Designing a nanobody against a bacterial WGR domain

The starting design is a nanobody that lays its three binding loops, the CDRs, across the strands and a neighbouring loop of a WGR domain-containing protein from Gammaproteobacteria. The structures and outcomes here are all computed predictions, untested by experiment. Residues are numbered sequentially along each chain, not by an antibody scheme.

Target sequence: MLSTWTKIEPTRNCYRFYAISLADDLFNAYVVSCAWGRIGAKKFRRKVVVFNSLEEAMTKIKYEESLRLKHQYQPA

Starting nanobody: QVQLVESGGGLVQAGGSLRLSCAASGSIFMIFEMGWYRQAPGKERELVAAILVDVLIKYADSVKGRFTISRDNAKNTVYLQMNSLKPEDTAVYYCNFRIMDLLSSSSEGVDYWGKGTPVTVSS

The two are predicted to dock like this:
Amino acid sequence: MLSTWTKIEPTRNCYRFYAISLADDLFNAYVVSCAWGRIGAKKFRRKVVVFNSLEEAMTKIKYEESLRLKHQYQPA
Amino acid sequence: QVQLVESGGGLVQAGGSLRLSCAASGSIFMIFEMGWYRQAPGKERELVAAILVDVLIKYADSVKGRFTISRDNAKNTVYLQMNSLKPEDTAVYYCNFRIMDLLSSSSEGVDYWGKGTPVTVSS
Repeated sequence: MLSTWTKIEPTRNCYRFYAISLADDLFNAYVVSCAWGRIGAKKFRRKVVVFNSLEEAMTKIKYEESLRLKHQYQPA
Repeated sequence: QVQLVESGGGLVQAGGSLRLSCAASGSIFMIFEMGWYRQAPGKERELVAAILVDVLIKYADSVKGRFTISRDNAKNTVYLQMNSLKPEDTAVYYCNFRIMDLLSSSSEGVDYWGKGTPVTVSS
């Protein structure tokens, strides 16, 4: 699962992305990975949070998506 | 591991058209950019066209209005429609995908390159 968000405001030199992914592993863990940075750059920031349930992982994802909307990101 | 497969190159007369395709296959990945670059003999590789994060499209000035980049996300495929071809468009064309490897802990996107497909535009 992949959720990608962008904020593009050329007059402010704002070219940002925020990406959220969900994966499961061999131990029934749900891994939420967030990555963000400037569009076009090779390097980006990231964080990883692990959950024991799909419900908790989805709650985290929905929270991060709501923050993107609040901060004027658009879904990509 | 990601593999890129290019197709669609060849010999064409000036004024003609070609359509390049590049399909990605392999491991789970998140694609940040899809693009086409070209390298003519004795020149540096240069950007031709790119789609960034599914929303921002860039073209080199020399191809604007003649070339169109497009994608099919269901097939992880990027296309380059090349119309009104000129001899100066003669080059090896390379596709590039910049992706995040979901199996890696790196904070750096990985550039994957195709092997190149030659395009020759004759007078």

In CDR1, Met30 rests on the target's Leu2 and Ala19, and Phe32 on its Phe17 and Phe44. In CDR2, Leu52 and Val53 cover target Ile39. CDR3 sets Met100 against target Ala35 and Phe44 and forms backbone hydrogen bonds along the stretch from Lys42 to Arg46. Each variant carries mutations in the nanobody and is compared with the parent sequence, the best design up to that point.

What does F32L/L102P/S107T do? Predicted binding is stronger, and this becomes the parent sequence. Leu32 keeps the contacts with target Phe17 and Phe44, so an aromatic ring seems unnecessary there. Thr107 retains the backbone bond to target Phe44 but leaves Arg46, and Gly109 loses its bond to target Lys42. Pro102 only grazes the target, though it may stiffen CDR3. The contacts do not explain the gain.

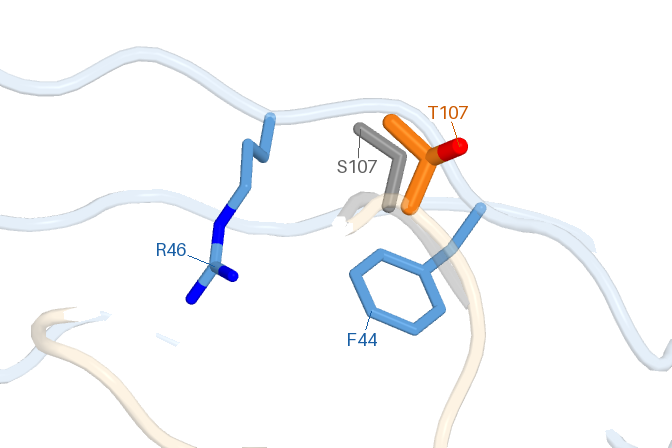
S107T near target Phe44 and Arg46, with the old side chain gray, the new one orange and target residues blue. These views use one predicted model apiece and draw its polar contacts as dashes; a bond that most other predictions lack is treated as absent in the text.

How does M30F/V53I fare? Predicted binding is about the same, so the parent sequence stays. Phe30 adds target Thr4 to the methionine's partners, and Ile53 touches target Phe17 and Ile39 just as valine does. The extra bulk fits without evident benefit.

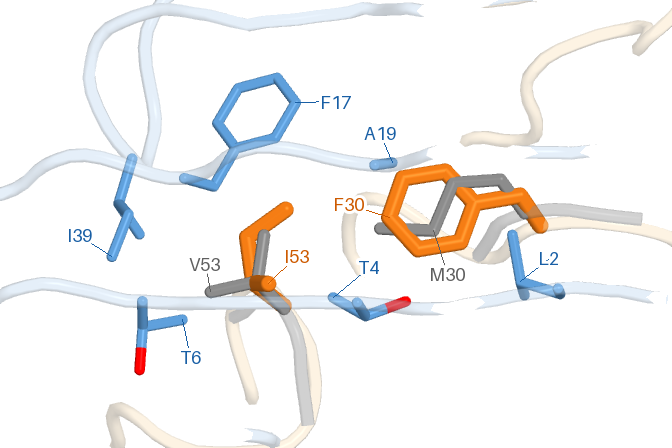
M30F and V53I with target Leu2, Thr4, Thr6, Phe17, Ala19 and Ile39.

What follows from V55M/M100I/L103M/G109L? Predicted binding is far weaker, with no reliable placement on the target. In the parent sequence, Val55 meets target Thr6 and Ala76, Leu103 meets Ala23, and Met100 lies against Ala35, Phe44 and Arg46. A branched isoleucine may fit that last site poorly, or leucine may crowd position 109, but the effects cannot be separated.

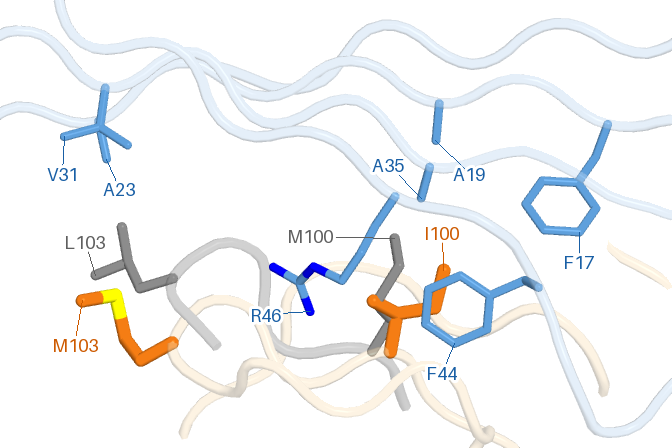
M100I and L103M among target residues including Ala23, Ala35, Phe44 and Arg46.

And E33Q/S105T? The variant is predicted to bind far more weakly, and its position is uncertain. Glu33 has no consistent target contact and Ser105 only brushes target Arg46, so the old contacts offer no explanation.

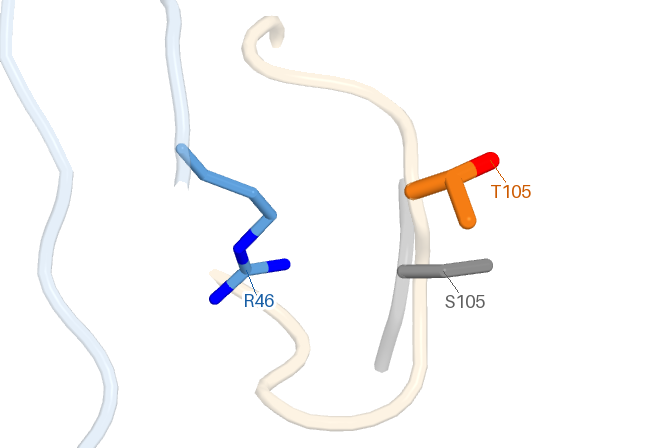
S105T beside target Arg46, with the variant overlaid on the parent's pose.

What about F29Y/M30F/V53I/S105T? Predicted binding strengthens, and all four mutations are kept. Phe30 and Ile53 pack as they did when tried as a pair, which suggests that the gain involves F29Y or S105T. Yet Tyr29 gives up the phenylalanine's contact with target Ala23, and Thr105 still only skims Arg46, so the cause is unclear.

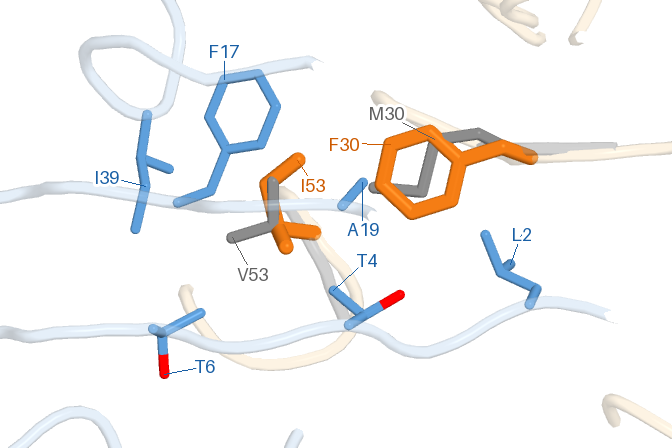
M30F and V53I facing target Leu2, Thr4, Thr6, Phe17, Ala19 and Ile39.

Where does L56I/S106R/G109P/D111Y lead? It leads to much weaker predicted binding and no dependable pose. In the parent sequence, Leu56 touches target Tyr15 and Ser106 has a backbone hydrogen bond with target Arg46. An arginine at 106 could repel Arg46, and proline at 109 restricts the backbone and removes its amide hydrogen. Either might contribute.

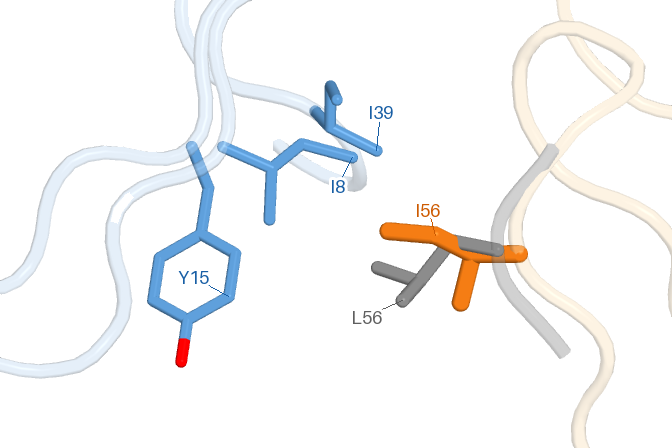
L56I with target Ile8, Tyr15 and Ile39.

What happens with E33Q/D54G? Stronger binding is predicted, and the pair is carried forward. Gln33 comes just within reach of target Gly40, while position 54 remains without a steady partner. Elsewhere, Leu52 gains contact with Gly40 and Glu108 forms a salt bridge with target Lys42, perhaps because glycine lets the loops settle differently. Gln33 and Thr105 now coexist, so their earlier failure apparently depends on the surrounding sequence.

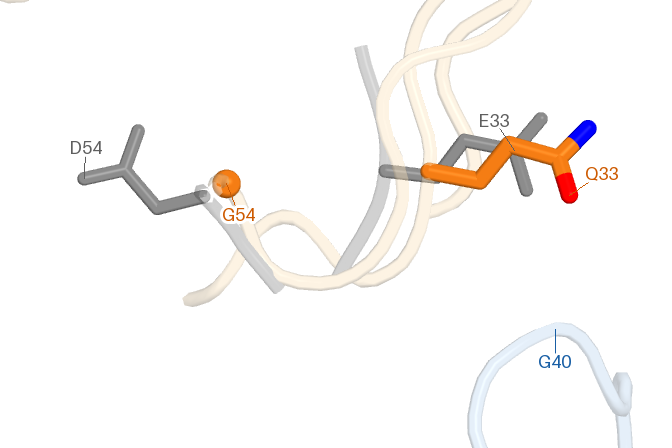
E33Q and D54G with target Gly40.

How does K58V/D101E/T105E compare? Predicted binding is stronger, making this the new parent sequence. Position 58 stays off the target, Glu101 keeps the backbone bond to target Arg46, and Glu105 touches that arginine only lightly. Tyr29 gains a hydrogen bond to target Ser21, while Pro102 and Leu103 lose contacts. The added negative charge may suit this basic face, though no new salt bridge appears at the mutated sites.

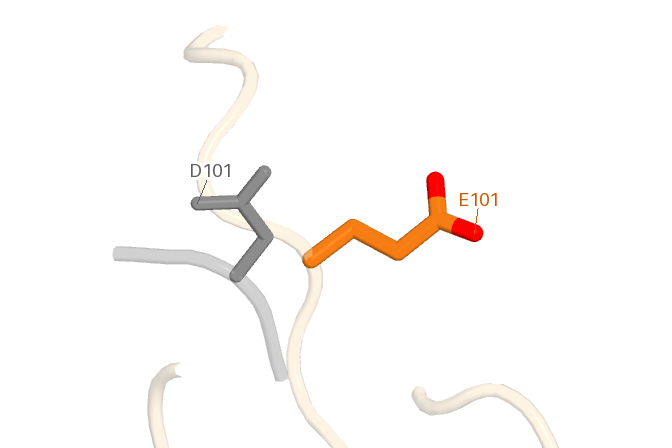
D101E, with no target residue close enough to be drawn.

What comes of F30E/E108Q/D111E? Predicted binding weakens sharply, leaving no trustworthy pose. Glu30 brings charge to the largely nonpolar patch of target Leu2, Thr4 and Ala19. Gln108 cannot keep the salt bridge to target Lys42, and Glu111 lengthens another side chain paired with that lysine. Any of these could be costly.

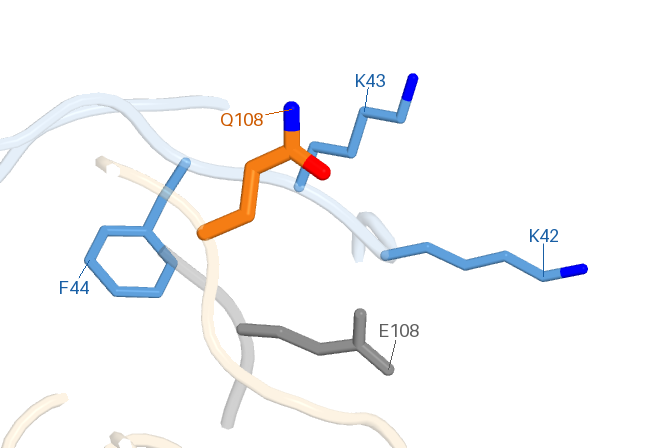
E108Q beside target Lys42, Lys43 and Phe44.

What is the effect of R98E/M100E/S106E? Far weaker binding is predicted, without a well-defined complex. The mutations replace Arg98, which lies against target Lys42, Met100, which covers Ala35 and Phe44, and Ser106, which bonds to Arg46. Even near basic residues, a carboxylate at a greasy site like that of Met100 probably pays heavily for shedding water.

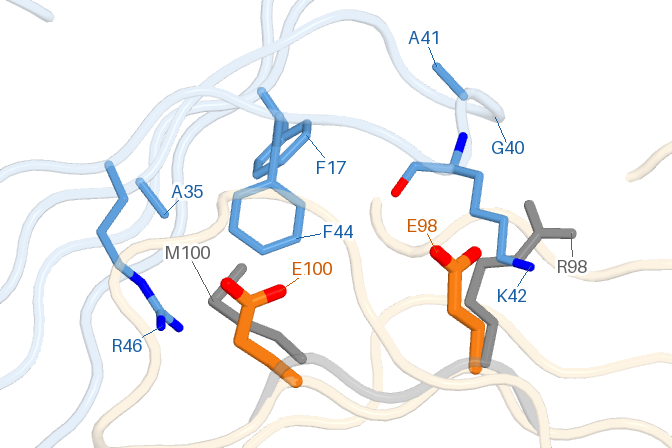
M100E and R98E near target Ala35, Lys42, Phe44 and Arg46, with the variant overlaid on the parent's pose.

And L56R/L103I/G109L/D111Y? Predicted binding is much weaker, and the nanobody finds no convincing position. Arginine replaces a leucine nestled against target Tyr15 and Ile39, and tyrosine removes the Asp111 salt bridge to target Lys42. Gly109 is backbone-bonded to Lys42 in this parent sequence. Every variant replacing it has fared badly, though always alongside other mutations.

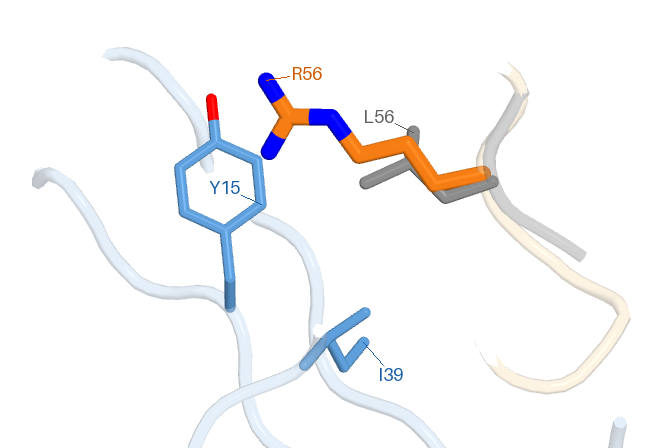
L56R near target Tyr15 and Ile39, with the variant overlaid on the parent's pose.

What does L103Y/D111E bring? It brings weaker predicted binding. Tyr103 reaches target Ala23 and Val31, where leucine has no steady contact. However, Glu111 loses the salt bridge to target Lys42, Glu108 and Arg98 lose their bridge and packing there, and Leu52 leaves target Gly40. The new packing seemingly cannot make up for these losses.

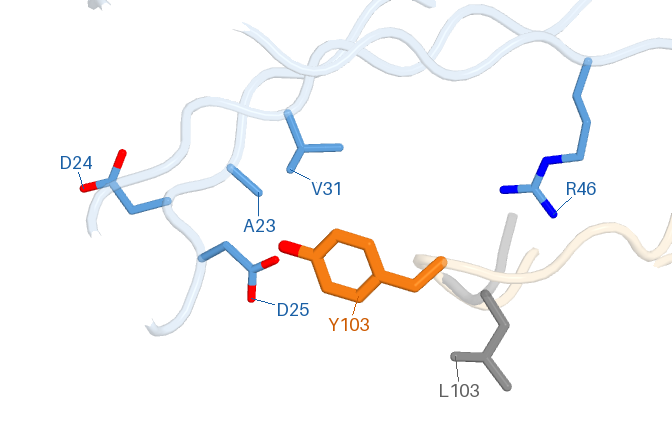
L103Y with target Ala23, Asp24, Asp25, Val31 and Arg46.

How about F30Y/I53V? Predicted binding is essentially unchanged, and the parent sequence is retained. Tyr30 still covers target Leu2 and Ala19 and now hydrogen bonds to Thr4, while Val53 keeps target Phe17 and Ile39. Both sites appear to tolerate close relatives.

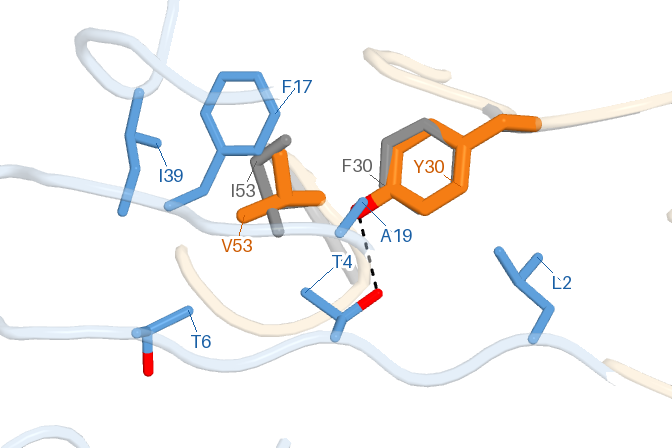
F30Y and I53V with target Leu2, Thr4, Thr6, Phe17, Ala19 and Ile39.

What results from F30S/V58N/E101D/E105S? The prediction is for weaker binding. Little Ser30 touches target Leu2 but no longer Thr4 or Ala19, and Tyr29 loses its hydrogen bond to target Ser21. Contacts at the other mutated positions are unchanged, and Leu103 regains target Ala23. Reduced CDR1 packing is a plausible cause, though a negative charge also goes.

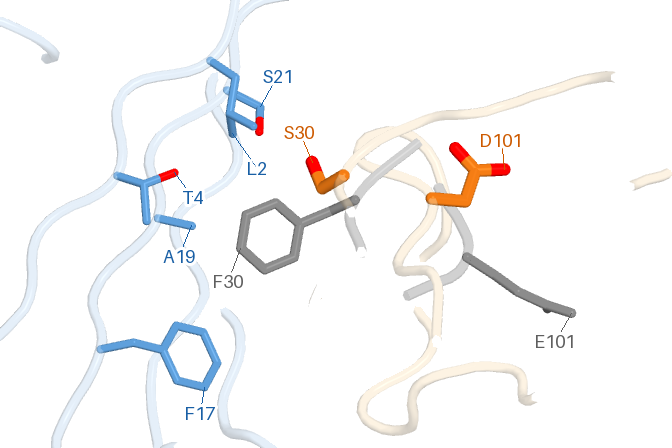
F30S and E101D with target Leu2, Thr4, Phe17, Ala19 and Ser21.

How does Q33L/L103Y turn out? Predicted binding is weaker. Leu33 lacks the glutamine's light touch on target Gly40, Leu52 also leaves Gly40, and Tyr103 finds no lasting partner. Both variants with Tyr103 lose that Leu52 contact, so the tyrosine may share the blame.

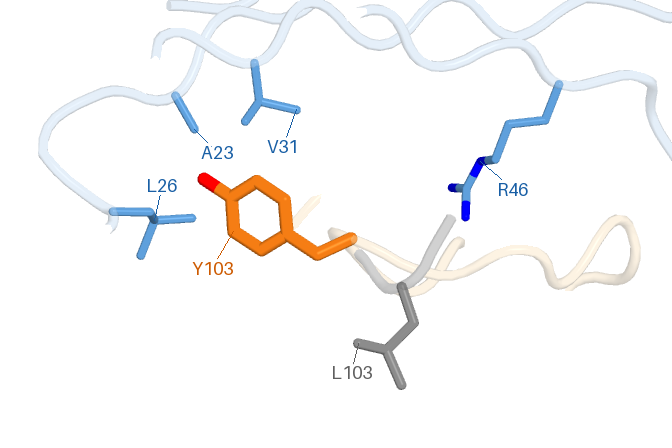
L103Y near target Ala23, Leu26, Val31 and Arg46.

What about Y29H/S106G/E108D? This variant has weaker predicted binding. His29 loses the hydrogen bond to target Ser21, and Gly106 loses the backbone bond to Arg46, possibly through added flexibility. The shorter Asp108 pairs with target Lys43 instead of Lys42, an exchange that does not appear to offset the losses.

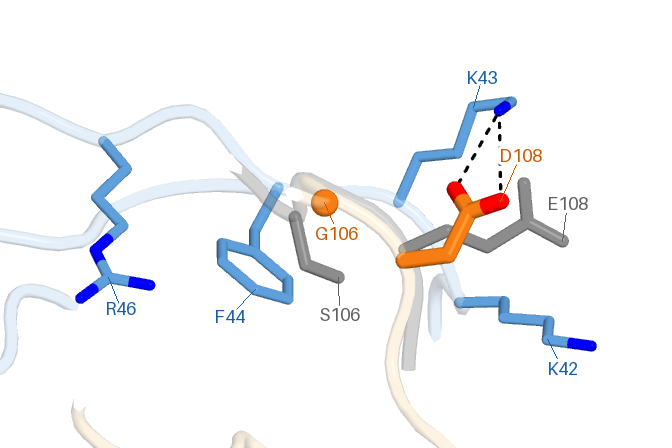
E108D and S106G with target Lys42, Lys43, Phe44 and Arg46.

The best design overall is the variant made with K58V/D101E/T105E, which also inherits F29Y, M30F, F32L, E33Q, V53I, D54G, L102P and S107T. Its interface is modelled with confidence, and its predicted binding is far stronger than that of the starting design.

Final nanobody: QVQLVESGGGLVQAGGSLRLSCAASGSIYFILQMGWYRQAPGKERELVAAILIGVLIVYADSVKGRFTISRDNAKNTVYLQMNSLKPEDTAVYYCNFRIMEPLSESTEGVDYWGKGTPVTVSS

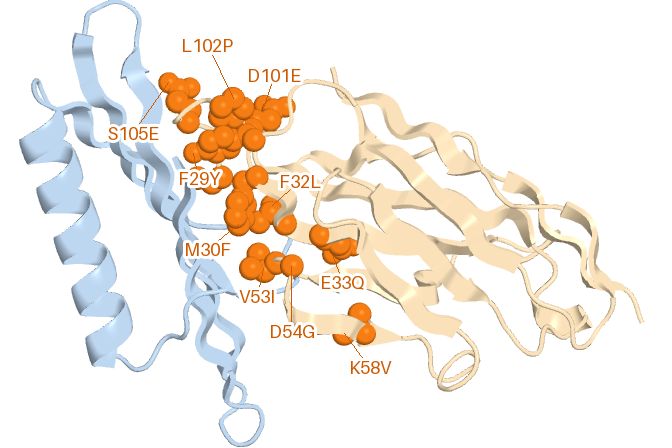
The whole final complex, with the target pale blue, the nanobody pale orange and side chains that differ from the start as orange spheres.

So what does this target want? On its strands, the predictions favor hydrophobic cover: a large residue such as phenylalanine or tyrosine at nanobody position 30 over Leu2 and Ala19, leucine at 32 against Phe17 and Phe44, and methionine at 100 over Ala35. Leu52, Leu56 and isoleucine or valine at 53 surround target Ile39, while Tyr29 offers a hydrogen bond to target Ser21.

Along the target's basic stretch from Lys42 to Arg46, the predictions favor backbone hydrogen bonds from Glu101, Ser106, Thr107 and Gly109, with Glu108 and Asp111 pairing with Lys42 and Arg98 packed beside it. They disfavor variants that put charge at 30, 56 or 100, shrink 30, place tyrosine at 103, replace Gly109 or disturb the Lys42 salt bridges. Because the mutations come in groups, these preferences remain inferences.